Interviewer: The target is an archaeal winged helix-turn-helix transcriptional regulator: MIVTKNVFFAISDPTRRAVLDLLAGGSRTAGAIAARFPRLTQPGISKHLKVLRDTKLVDVTVRAQERIYTIKPQGLAELYEWVAKYQAMWPDTLEALEHYLDARAAGEKARRKKR

The starting binder is a nanobody: QVQLVESGGGLVQAGGSLRLSCAVSGRSLSNFNIGWFRQAPGKEREFVAGITAVGGTPYVADSAKGRFTISRDNAKNSVYLQMDSLKPEDTALYYCAALFSFLANYIKEESGYVYWGQGTQVTVSS

This is the structural model for those sequences.
């Protein structure tokens, strides 16, 4: 397989990110999704949807012969937790820099930045 | 490491009131829509109420409309469920859960929620 089945690979493609953005607004049929990407062939959009399904970022159900795609937020939780680790470091890194600068200046501490 | 801790459950007589709290830690409440779900013995877990991160828009299940009010306090990183006019049918284990802020359209959908509390028991006696 030339494509890995992890969420980071799935979101590396801007088309797949755009599909996820669309589905964040609600479930859509395969046809409704395809209509939003007119520059792609039907096999092209189907391949993207398969990657999203295989990495558990979307679910598909069949109702009345239509494929309905829905975002699957548990797959997004892995991404969120990885990113959130680094966002938490942002305030900590700023705090560390502030402590370092305060120690050198012997002056008033900088107020903690808003998150 | 997002954690949700429910509190405020207990035993109350029919017609009484309780206020449940959901304290969020590890991350800012502003990142999440919050939902309350309940599960009575032998029944499936069901949506009770939810509140969006953006705009603070409340949603209340039909069985609880007019009796339950949901609110959020971002400064305390907490969401509250005020339960008035309680009935024996409201007896259940109540869970709070977090839904990513950008998924507000899934607020009534249990499967959209990624972090769950351990639950607080509400028992309504006649």

With residues numbered sequentially along each chain, where do they meet?

Designer: On a mostly helical face of the target. The binder's CDR3 loop covers target residues Leu23 to Gly26 and much of Thr70 to Glu81, while CDR1 leans on target Tyr80. All structures and binding effects here are model predictions, not experimental findings.

Interviewer: What happens with p.Leu103Asn, p.Asn105Thr, p.Ser111Gln and p.Tyr115Met together in CDR3?

Designer: The variant is predicted to bind far worse. Originally, Leu103 rests on target Ala24 and Ile71, Asn105 hydrogen-bonds to target Gly25's backbone, Tyr115 engages target Tyr80 and Glu81, and Ser111 contributes little contact. No reliable pose emerges afterwards, and no single change can be blamed.

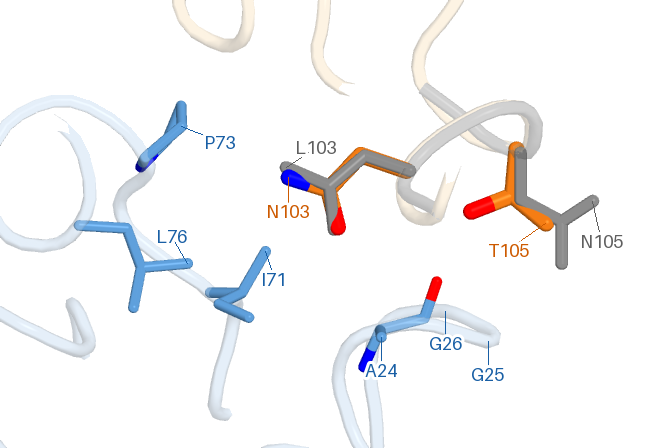
Changes p.Leu103Asn and p.Asn105Thr are overlaid on the earlier pose near target Ala24, Gly25 and Ile71, with old side chains gray, new ones orange and target residues blue. These views use one predicted model apiece and draw its polar contacts as dashes; the text follows the consensus of the predictions, so the two can differ.

Interviewer: And p.Tyr113Leu alone?

Designer: It scores below the baseline, still the starting design. Tyr113 hydrogen-bonds to target Gln74 through its backbone, which leucine could also do. The new pose is uncertain, and the contacts don't explain the loss.

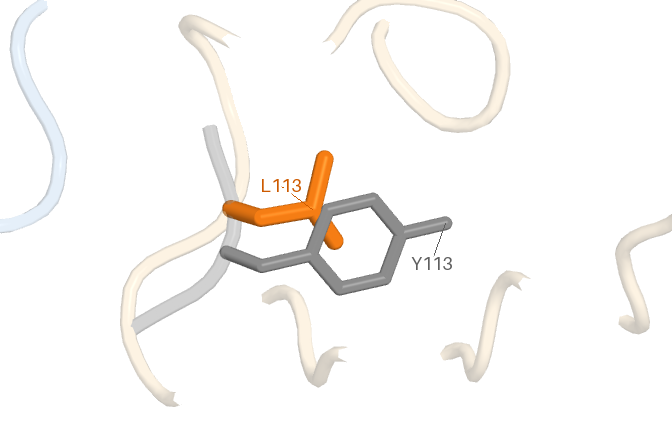
Change p.Tyr113Leu is shown, with no target residue close enough to draw.

Interviewer: What about p.Leu103Tyr?

Designer: The modelled interaction gets weaker. Leucine's nonpolar side chain sits against target Ala24 and Ile71. A larger, rigid ring may fit poorly there, though no dependable pose confirms that.

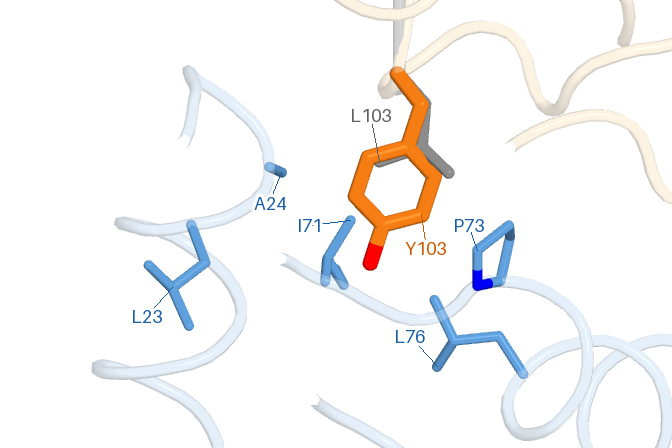
Change p.Leu103Tyr is overlaid on the earlier pose near target Ala24 and Ile71.

Interviewer: How does p.Gly112Lys in CDR3 fare?

Designer: It is predicted to bind far better and becomes the baseline. Glycine only grazes target Pro73, whereas lysine lies along target Thr70, Ile71 and Pro73 and hydrogen-bonds to Thr70. Its long chain and polar tip probably exploit underused surface. Binder Tyr106 gives up its Thr70 contact and its bond to Ile71's backbone, while binder Asn31 gains a hydrogen bond to target Tyr80.

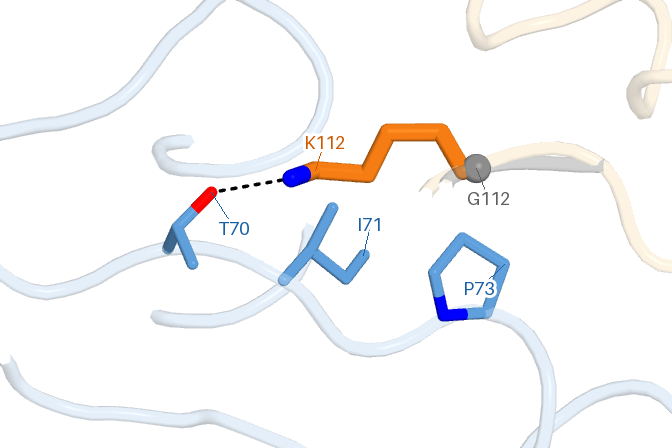
Change p.Gly112Lys is shown beside target Thr70, Ile71 and Pro73.

Interviewer: Suppose we add p.Phe102Arg, p.Tyr106Phe, p.Tyr113Pro and p.Tyr115Arg?

Designer: That is predicted to be very damaging. In the baseline, Phe102 covers target Ala24 and Leu76, Tyr106 hydrogen-bonds to the target backbone at Leu23, Gly26 and Ser27, Tyr115 bonds to target Glu81, and Tyr113 skims target Gln74. The variant cannot be placed confidently. Putting charge on a nonpolar patch, removing a hydroxyl or constraining the loop with proline could each contribute.

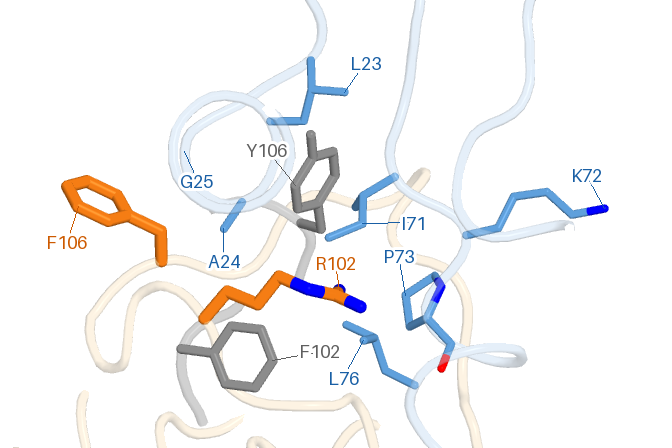
Changes p.Tyr106Phe and p.Phe102Arg are overlaid on the earlier pose near target Leu23, Ala24 and Leu76.

Interviewer: What of p.Ser30Arg in CDR1, with p.Phe100Pro, p.Lys108Gly and p.Ser111Asp in CDR3?

Designer: The variant scores far below the baseline. Phe100 spans target Pro73, Leu76, Ala77 and Tyr80, but proline only brushes Pro73. Binder Asn31 and Phe32 also lose their hold on Tyr80. Arg30 newly reaches target Glu98, position 111 keeps its backbone bond to target Gln74, and position 108 has no lasting contact either way. Lost hydrophobic packing is a plausible cause, though it isn't isolated.

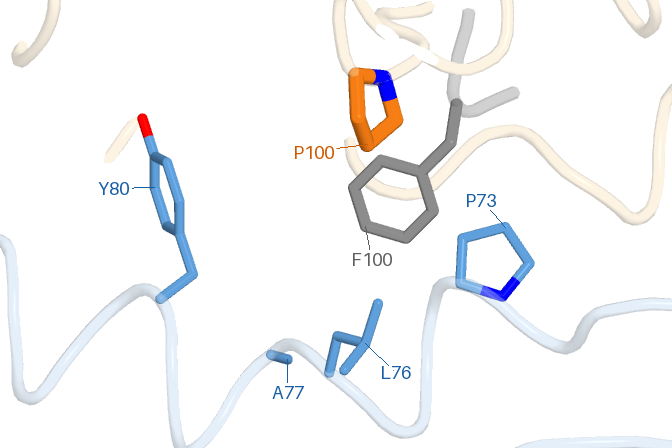
Change p.Phe100Pro is shown with target Pro73, Leu76, Ala77 and Tyr80.

Interviewer: And p.Tyr115Trp, at the end of CDR3?

Designer: It is predicted to stabilize the complex, and joins Lys112 in the baseline. Tyrosine touches and hydrogen-bonds to target Glu81; tryptophan instead rests against target Tyr80. Binder Arg27 gains a salt bridge with Glu81, while Phe100 loses touch with target Ala77. The broader ring and new charge pair may outweigh those losses.

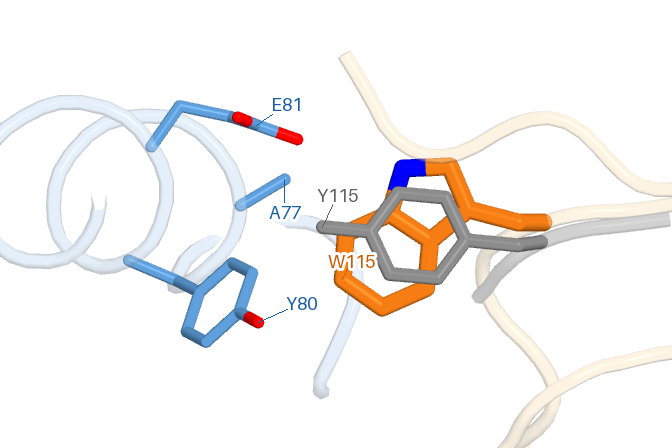
Change p.Tyr115Trp is shown with target Ala77, Tyr80 and Glu81.

Interviewer: How about p.Arg27Trp, p.Phe100Asp, p.Asn105Gln and p.Tyr106Glu?

Designer: The modelled interaction gets much weaker, with no trustworthy pose. The changes remove Arg27's salt bridge, alter the side chain bonding to target Gly25, and replace two well-packed rings with acids. Burying charge near target Leu76 or Ile71 is probably costly, but the effects can't be separated.

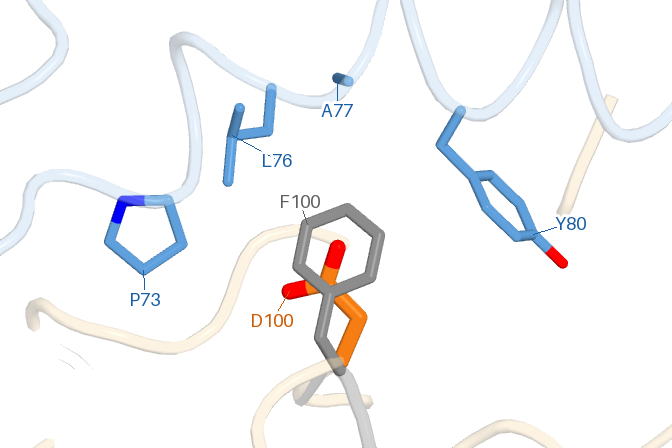
Change p.Phe100Asp is overlaid on the earlier pose near target Pro73, Leu76, Ala77 and Tyr80.

Interviewer: What does p.Ser111Asn do?

Designer: It is predicted to be tolerated, with no clear gain, so the baseline stays. Both residues hydrogen-bond to target Gln74 through their own backbone.

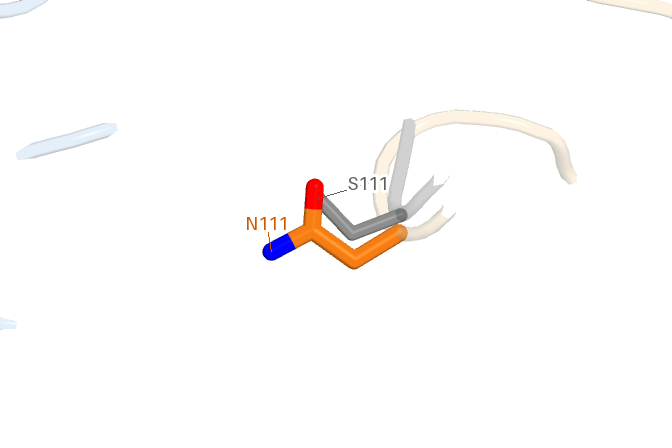
Change p.Ser111Asn is shown, with no target residue within drawing range.

Interviewer: And p.Ser111Asp?

Designer: It scores about level with the baseline and isn't adopted. The same backbone bond persists, suggesting that this position accepts small polar side chains, even a charged one.

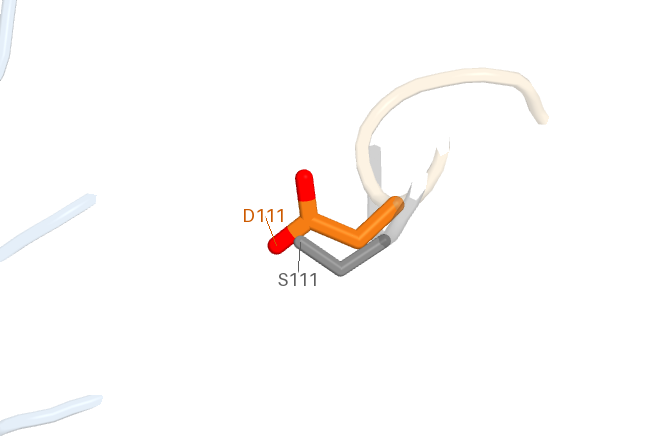
Change p.Ser111Asp is shown, with no target residue near enough to appear.

Interviewer: What happens with p.Tyr106Val?

Designer: It is predicted to destabilize the complex severely. Tyrosine packs against target Ala24, Gly26 and Ile71 besides bonding to the target backbone; short, nonpolar valine keeps no stable contact. Binder Leu103, Asn105 and Lys112 each lose an interaction too, so the tyrosine appears to anchor the loop.

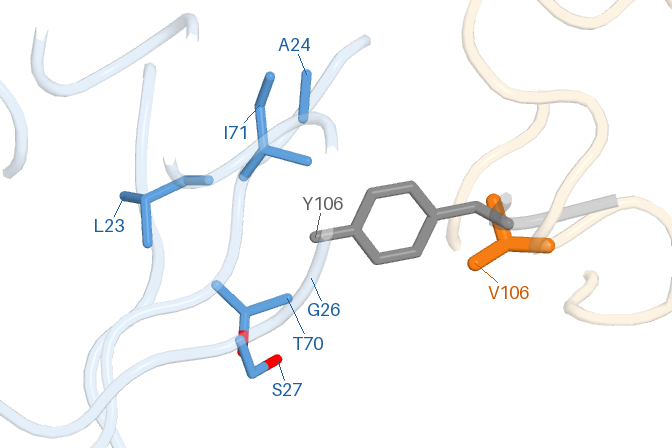
Change p.Tyr106Val is shown with target Leu23, Ala24, Gly26, Ser27 and Ile71.

Interviewer: Take p.Phe32Tyr, p.Phe100Leu, p.Asn105Ser and p.Tyr113Asp together.

Designer: This variant is predicted to bind much worse. Beforehand, Phe32 and Phe100 both meet target Tyr80, Asn105 bonds to target Gly25, and Tyr113's backbone bonds to target Gln74. Without a credible new pose, the cause stays unresolved.

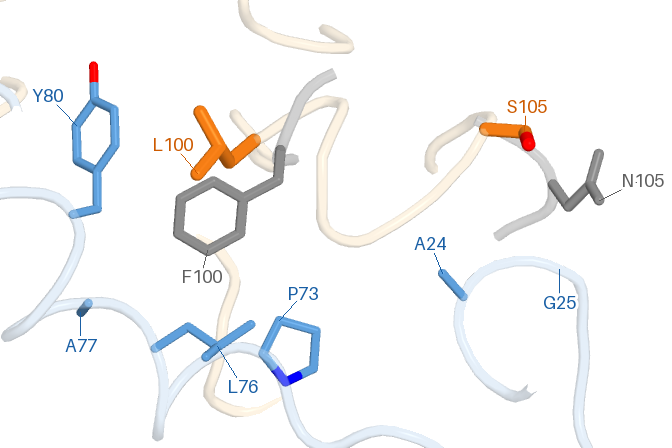
Changes p.Phe100Leu and p.Asn105Ser are overlaid on the earlier pose near target Gly25, Leu76 and Tyr80.

Interviewer: And p.Ser30Arg, p.Asn31Asp, p.Phe100Leu and p.Ser111Asp?

Designer: The combination is predicted to be advantageous, and all four enter the baseline. Arg30 forms a salt bridge with target Glu95, where serine had no steady partner. Asp31 keeps the hydrogen bond to target Tyr80 and adds packing. Leu100 lets go of target Pro73 but retains Leu76 and Tyr80, and Asp111 loses the bond to target Gln74. Binder Trp115 gains a bond to target Glu81, while Phe102, Leu103 and Lys112 shed some packing. No change earns individual credit, and three also appeared in poorer variants, so context matters.

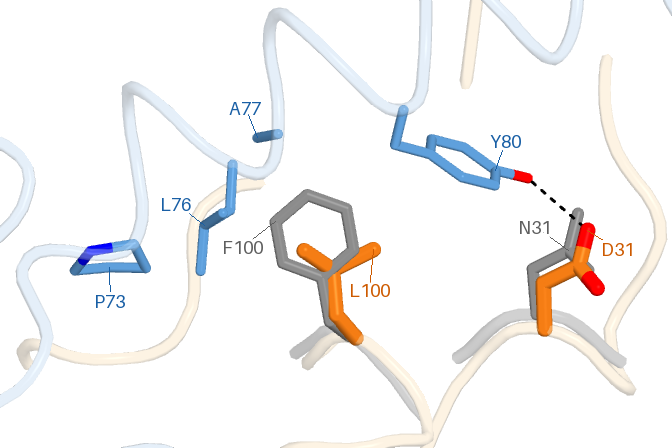
Changes p.Phe100Leu and p.Asn31Asp are shown with target Pro73, Leu76, Ala77 and Tyr80.

Interviewer: What about p.Phe102Ser?

Designer: It scores below the baseline. The ring covers target Leu76, whereas serine merely grazes target Ala24, probably leaving that hydrophobic patch exposed. Binder Tyr106 also loses its bond to target Gly26, and Lys112 its packing against target Thr70.

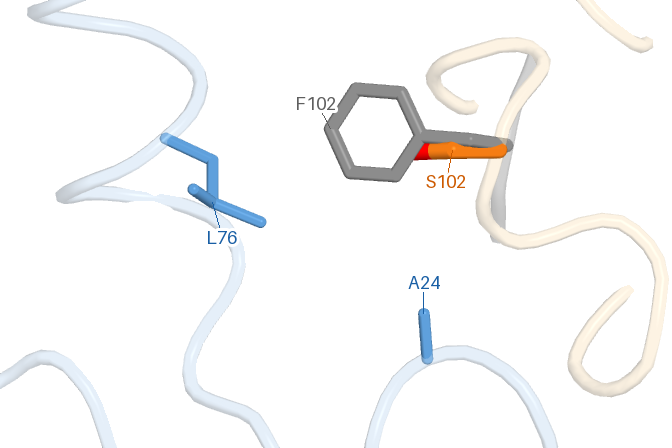
Change p.Phe102Ser is shown with target Ala24 and Leu76.

Interviewer: And p.Asn105Asp?

Designer: The modelled interaction gets far weaker. Aspartate still touches target Gly25 but loses the hydrogen bond to its backbone, and binder Lys112 shifts its packing from target Thr70 to Ile71. Asparagine's amide can donate a hydrogen to a backbone carbonyl and a carboxylate cannot, which likely explains the loss.

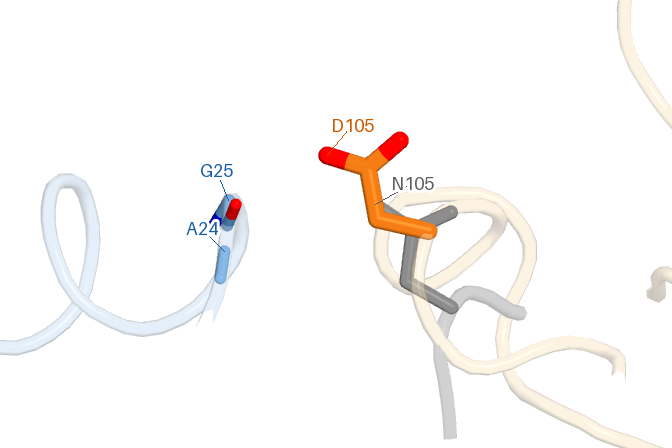
Change p.Asn105Asp is shown with target Ala24 and Gly25.

Interviewer: Which design is best overall?

Designer: The one carrying p.Ser30Arg, p.Asn31Asp, p.Phe100Leu, p.Ser111Asp, p.Gly112Lys and p.Tyr115Trp. It is predicted to bind far better than the start, with moderate confidence in the interface. Its sequence is: QVQLVESGGGLVQAGGSLRLSCAVSGRSLRDFNIGWFRQAPGKEREFVAGITAVGGTPYVADSAKGRFTISRDNAKNSVYLQMDSLKPEDTALYYCAALLSFLANYIKEEDKYVWWGQGTQVTVSS

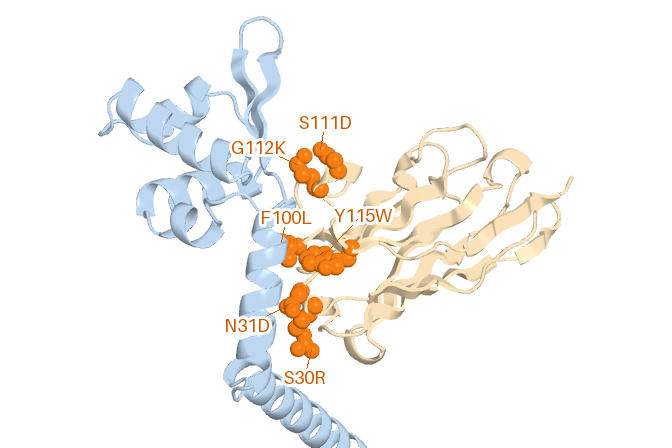
The whole final complex is shown, target pale blue and binder pale orange, with side chains that differ from the start as orange spheres.

Interviewer: So what does this target want?

Designer: The predictions favor binder Tyr106 and Asn105 against the target backbone from Leu23 to Ser27, Lys112 reaching target Thr70, and Trp115 beside target Tyr80. They favor nonpolar cover over target Ala24, Ile71 and Leu76, from Leu103, Phe102 and leucine or phenylalanine at 100. Binder arginines at 27 and 30 pair with target Glu81 and Glu95, though their separate value is untested, and position 111 tolerates small polar residues. The predictions argue against shrinking Tyr106 or Phe102, an acid at 105, tyrosine at 103 and leucine at 113.